The target is a response regulatory domain-containing protein from an unclassified Bacteriovorax: MTGKYKFLLVDDEPDIREIYEIFLSNILGKDFKFHFFLNGEECMKFMQNNCTPEDKVFVITDINMPVMDGFTLLKNLKESFQKVEVALCSAYDTNDYKCKGRDLGAIEFLPKPVDFERVASMIEERISS

The starting binder is an antibody Fv: VH: EVQLQESGPSLVKPSQTLSLTCSVTGDSITSGDWSWIRKFPGNKLEYMGYISYEGSTYYHPSLKSRISITRDTSKNQHYLQLSSVTTEDTATYYCANLRLDYWGEGTLVTVSA VL: DIVLTQSPATLSVTPGDSVSLSCRASQSVIYALHWYQQKSHESPRLLIKYMILLASGIPSRFSGSGSGTDFTLSINSVETEDFGMYFCQQGNINQTTFGGGTKLEIK

This is the structural model for those sequences.
């Protein structure tokens, strides 16, 4: 509980939850848990209701989503939760998206399809810290 | 339910611009991302490009100098333009969503002198 | 571009046979491999998403397997409505490509 990272995944495609569960459980073990949200607004509600600015949270979010896109989510998260780390995920692999994400404070840009070895490595670094 | 319908001319002459419309019903085009695909004689499929919900575009490198994808959000339509066509551009043209799980019926465009 | 190679190009079978169609990628596509059916005069129809997930409305006789570079679509007990073209598709949008197809035809 104390000092544990929370891992949040945001993607508007429900099938992606199942893909993350399959791959991350294979790499990190069946006991690994994450929270999944279909849009940025539901992710923000979870953060506001369940987290303080002092909580360690790692968010992986798709960029192109209805209701609240990943750039808007990133901006809102960094404004309210200084310790939150956000990786952006996108099928659109453009320099414009990478630059915009970096300027808004994203720690990583993950092109789709997601490299789960890299995602698992990022998660393991945070669990062991 | 989202539905997609392609429309436009079935015959285009070489060196002209091929222009097609994709009409979307059942959802706003600003709620999704939209693709164009074509199928050549001989059943070869080629992904042409997309337009995102905010209007950003991607074009396949082999088409980048000739292709334009645009939209009119008030009509809920996307448009494909392919300039300087040759007989090698004869194909059935489809619009679809980004994930390619909803496809239009397709429209055959023949490029012939 | 990632090249998807489908084999065989044509597969002739009798209804009731069980078959497997192969798709091989020139480099890993991780999980982003999808399967489509296209019958004559129809649009492509999504069968299998993300290697293994059955699309809505698709009969359970269809299944997908594989990972990395080698993928298989299986049809258990082929029915007459199953004849047509089958395509694999790999899918980061900036790199989306299709396989050349397998024609499933009646023997």

The site spans an acidic patch (D12, E13, D15), a largely hydrophobic surface (I16, I19, F23, P113, V114, F116), and loops bearing N64 and Y92. Binder residues are marked VH or VL, and unmarked residues belong to the target; numbering is sequential along each chain. All structures and binding effects here are computed predictions, not experimental findings.

## Trial 1

VH Y53→T + VL Y50→H replaces two tyrosines: the first rests against N64, while the second hydrogen-bonds to E13 and contacts D15, I16 and I19. One would expect this variant to bind far more weakly than the starting design, which remains the running best. No reliable bound structure emerges, and neither substitution can be blamed alone.

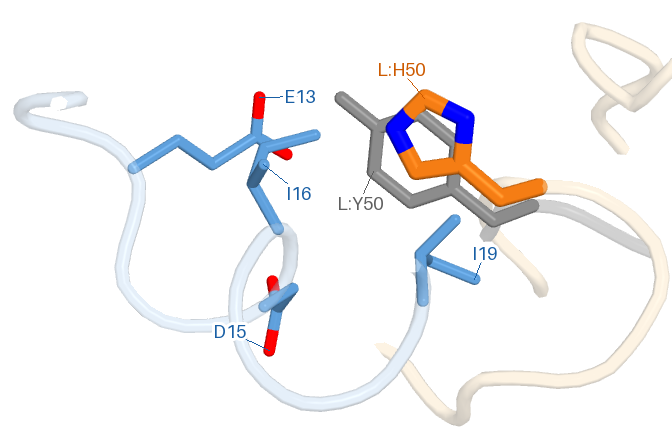
VL Y50→H, with the old side chain gray, the new one orange, and target residues E13, D15, I16 and I19 blue. Here and below, any dashes link polar atoms that lie close in one sampled model; the text follows the consensus of the predictions, so the two can differ.

## Trial 2

VL Y31→I removes a tyrosine that lies against I19, F23, P113, V114 and F116 and hydrogen-bonds to the V114 backbone. Predicted affinity drops sharply, and the binder cannot be placed with confidence. Isoleucine, though hydrophobic, probably cannot cover the same surface, and it lacks the hydroxyl.

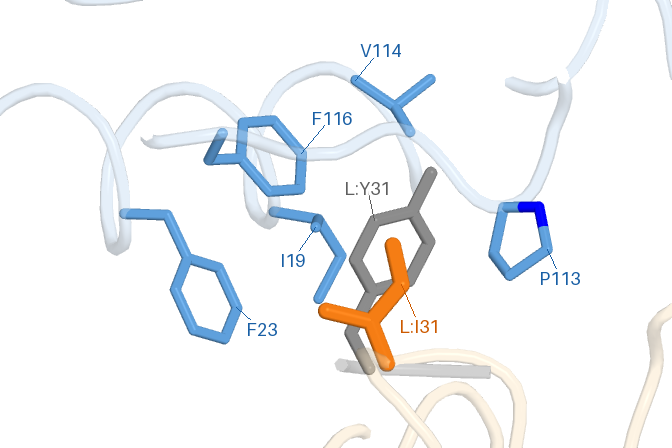
VL Y31→I beside I19, F23, P113, V114 and F116.

## Trial 3

VH Y50→V + VL I93→V shrinks side chains touching Y92 and A91, respectively. The pair is a predicted improvement and becomes the running best. VH V50 only grazes Y92, but VL V93 touches both A91 and Y92, and VH Y58 now meets Y92 too. The smaller residues may let Y92 settle among its neighbours, though their contributions cannot be separated.

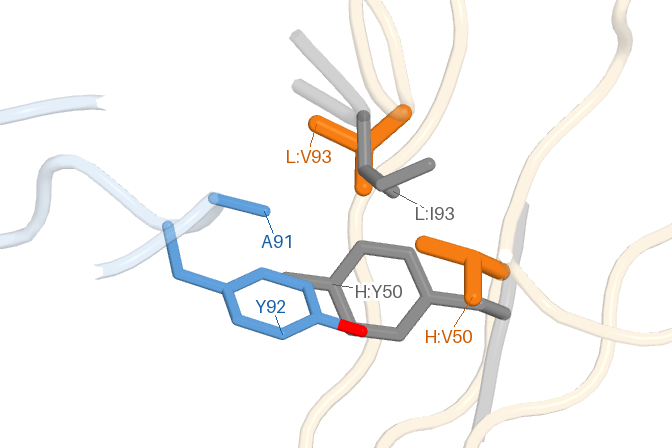
VH Y50→V + VL I93→V beside A91 and Y92.

## Trial 4

VH R99→H replaces an arginine that forms salt bridges with D12 and E13. According to the prediction, the binder holds the target about as well, so the running best stands. Histidine keeps contact with E13 but loses both bridges, which may barely repay the cost of stripping water from the charges.

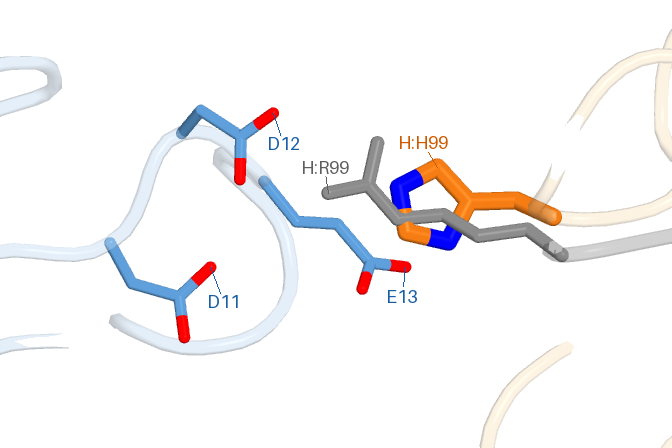
VH R99→H beside D11, D12 and E13.

## Trial 5

VH Y58→G deletes a ring lying against Y92 and T94. For predicted binding this is detrimental, and it is discarded. Glycine makes no lasting target contact, so lost packing, perhaps with added backbone flexibility, is the likely cause.

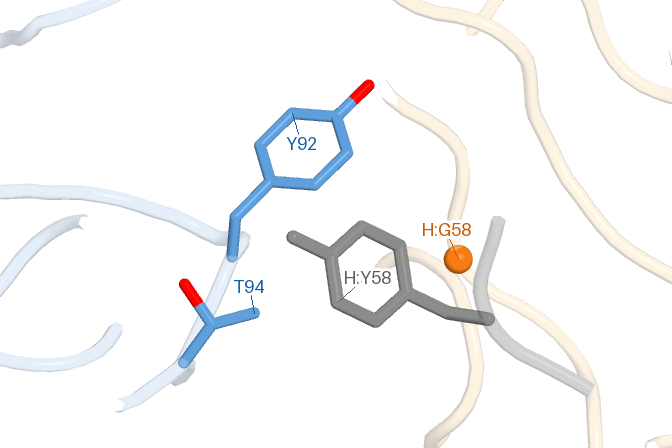
VH Y58→G beside Y92 and T94.

## Trial 6

VH S31→G alters a residue with no persistent target contact. One would expect this variant to bind about as tightly as the running best, which is retained. Glycine also stays clear of the target, so there is probably little to gain or lose.

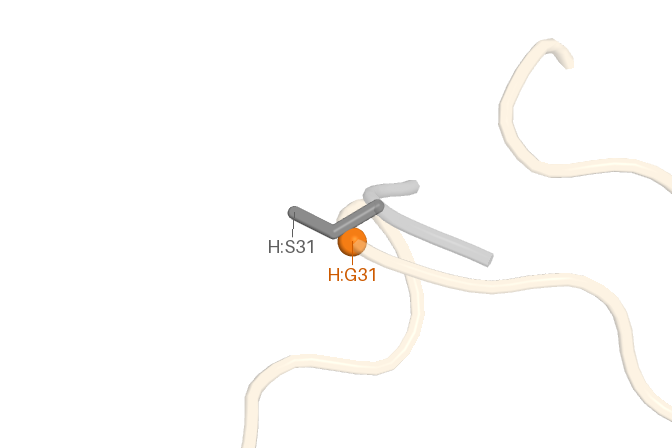
VH S31→G, with no target residue near enough to draw.

## Trial 7

VH Y53→E + VL Y31→F changes the tyrosine against N64 and the one bonded to the V114 backbone. Modelled affinity goes down, and the pair is dropped. Glutamate scarcely reaches N64; phenylalanine preserves the hydrophobic contacts but loses the hydrogen bond. Either loss could be responsible.

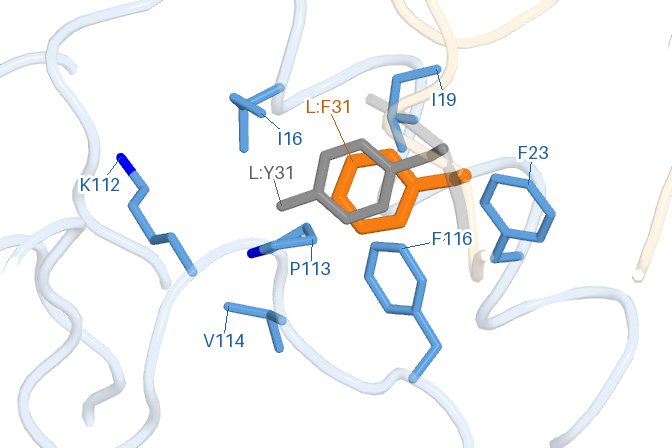
VL Y31→F beside I19, F23, P113, V114 and F116.

## Trial 8

VH D33→S + VL I52→V replaces an aspartate hydrogen-bonded to Y92 and an isoleucine that brushes I22. The result is a large predicted regression from the running best. Serine only skims Y92, and valine has no stable target contact. The lost hydrogen bond seems the likelier cause, although the pair does not isolate it.

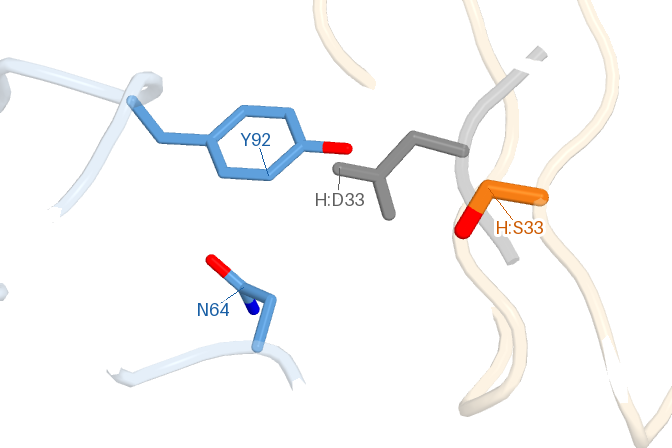
VH D33→S beside N64 and Y92.

## Trial 9

VH D33→H + VL Y50→D changes the hydrogen-bond partners of Y92 and E13. According to the prediction, the binder becomes much worse at holding the target, with no dependable bound arrangement. The new aspartate may be repelled by E13 and D15, and histidine may suit Y92 poorly.

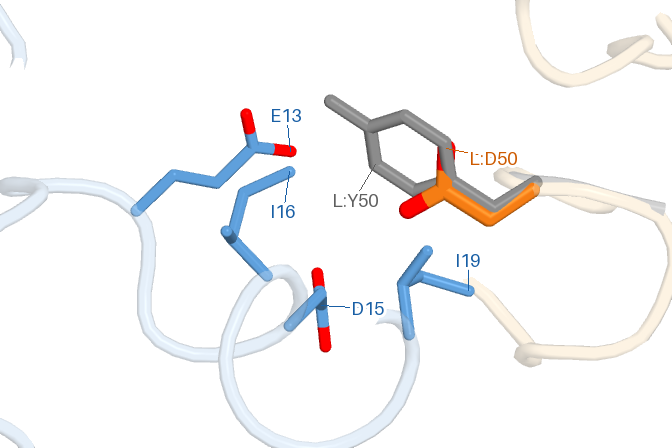
VL Y50→D, overlaid on the earlier design's pose, beside E13, D15, I16 and I19.

## Trial 10

VH S52→T adds a methyl group to a residue in light contact with Y92. For computed binding this is roughly neutral, and it is not kept. Threonine packs against Y92, but VH E54 loses a hydrogen bond to Y97, so the changes may cancel.

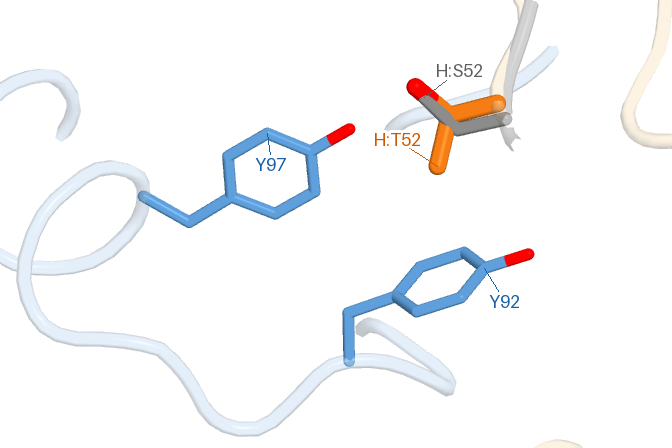
VH S52→T beside Y92 and Y97.

## Trial 11

VH D33→E + VH R99→H lengthens the acid bonded to Y92 and again removes the arginine bridging D12 and E13. One would expect tighter binding from this variant, which becomes the running best.

Glutamate keeps the hydrogen bond and also packs against Y92, while histidine touches E13. VH Y53 gains a hydrogen bond to D12 and contacts with M65 and P66, although VL I30, VL Y50 and VL M51 release P113, D15 and F23, respectively. Because VH R99→H alone is about neutral, glutamate probably drives the gain, possibly helped by histidine.

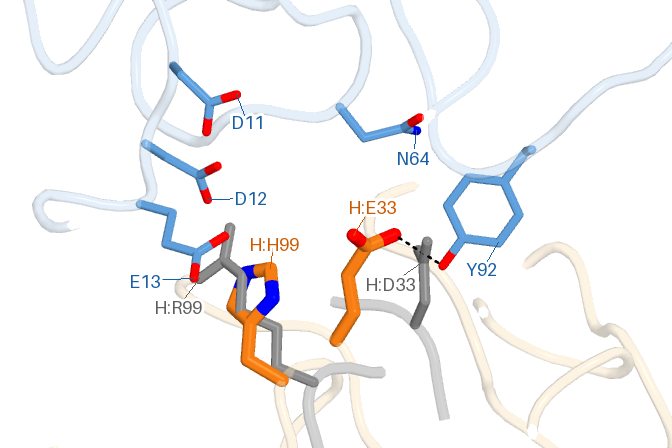
VH D33→E + VH R99→H beside D12, E13, N64 and Y92.

## Trial 12

VH Y53→F + VL A32→F removes the hydroxyl bonded to D12 and enlarges an alanine touching P113. Predicted affinity falls, and neither substitution is kept. VH F53 still meets N64, M65 and P66 but cannot bond to D12, while VL F32 finds no partner beyond P113. The missing bond, the added bulk or both may be responsible.

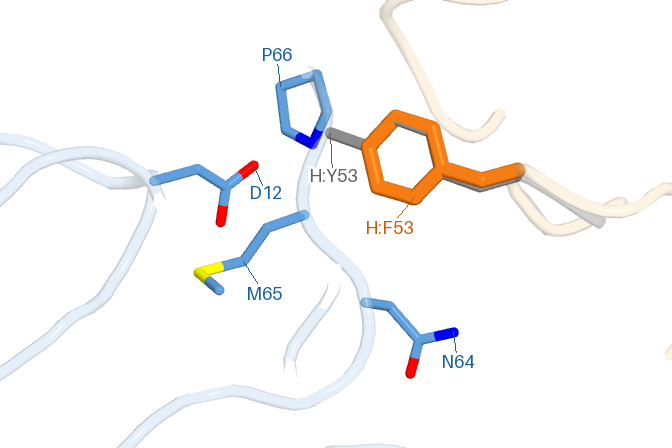
VH Y53→F beside D12, N64, M65 and P66.

## Trial 13

VH Y53→W puts a larger ring in place of the tyrosine contacting D12, N64, M65 and P66. This is a predicted step back from the running best. Tryptophan retains N64 and M65 but loses P66 and the D12 bond, and contacts elsewhere with E13, D15 and I22 lapse. Tyrosine's size and hydroxyl appear to fit better.

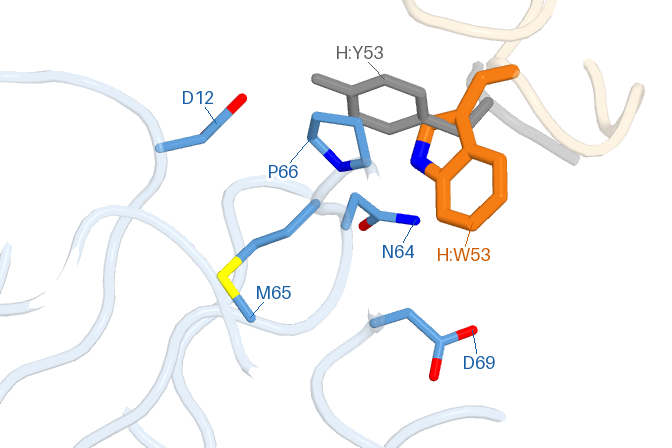
VH Y53→W beside D12, N64, M65, P66 and D69.

## Trial 14

VH S52→N + VL L53→Y replaces a serine now against Y92 and a leucine against D15, E18 and I19. According to the prediction, the binder holds the target less well, so the pair is discarded.

Asparagine adds a hydrogen bond to Y97, and tyrosine one to E18. However, VH Y53 loses its bond to D12, while VH E54 loses its bond to N64 and approaches the like-charged D69. These disturbances may outweigh the additions.

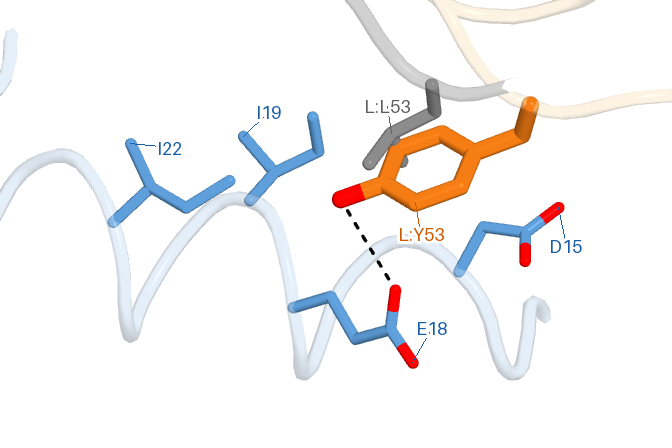
VL L53→Y beside D15, E18, I19 and I22.

## Trial 15

VL I30→L reshapes a side chain that no longer touches the target consistently. For predicted binding this is beneficial, and the variant becomes the running best. Leucine reaches P113 and D115, probably because it branches farther from the backbone than isoleucine does.

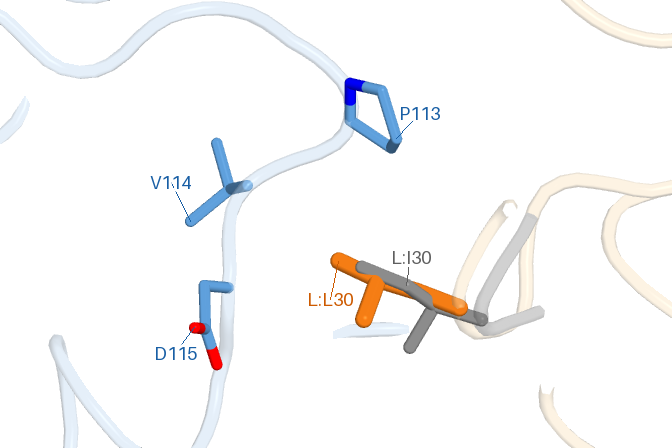
VL I30→L beside P113, V114 and D115.

## Trial 16

VH H99→Y + VL N92→S replaces the histidine against E13 and an asparagine that touches A91 and hydrogen-bonds to the K112 backbone. One would expect about the same binding as the running best, which stands. Tyrosine keeps E13 and bonds to D12, while serine keeps A91 but loses the backbone bond. The gain and loss may offset each other.

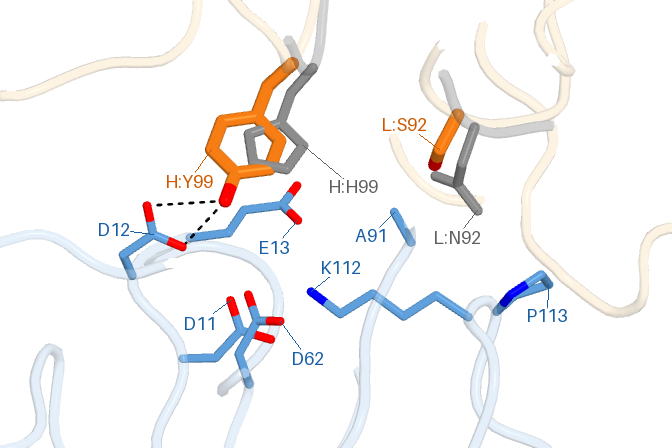
VH H99→Y + VL N92→S beside D12, E13, A91 and K112.

## What the target favors

The overall best design comes from trial 15 and carries VH D33→E + VH Y50→V + VH R99→H + VL I30→L + VL I93→V. It has a confidently modelled interface and is predicted to bind far better than the start: VH: EVQLQESGPSLVKPSQTLSLTCSVTGDSITSGEWSWIRKFPGNKLEYMGVISYEGSTYYHPSLKSRISITRDTSKNQHYLQLSSVTTEDTATYYCANLHLDYWGEGTLVTVSA VL: DIVLTQSPATLSVTPGDSVSLSCRASQSVLYALHWYQQKSHESPRLLIKYMILLASGIPSRFSGSGSGTDFTLSINSVETEDFGMYFCQQGNVNQTTFGGGTKLEIK

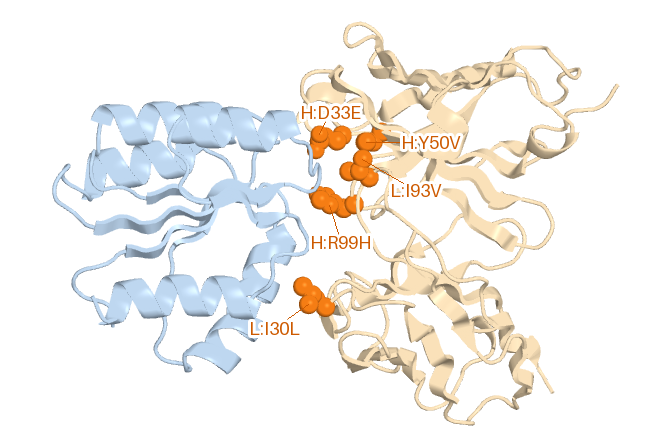
The final complex, with the target pale blue, the binder pale orange, and side chains that differ from the start as orange spheres.

The predictions favor tyrosines that both pack and hydrogen-bond: VL Y31 on the hydrophobic surface, VH Y53 between D12 and the N64 loop, and probably VL Y50 beside E13, although it is changed only in pairs. Around Y92, they favor an acid at VH 33, preferably glutamate, a ring at VH 58, and the paired valines at VH 50 and VL 93. Near P113, leucine suits VL 30.

VL K49 supplies salt bridges to the acidic patch, while VH 99 appears not to need a positive charge. The predictions argue against stripping those tyrosines of rings or hydroxyls, removing the acid at VH 33, placing an acid at VL 50, or adding hydrogen bonds at the expense of established ones.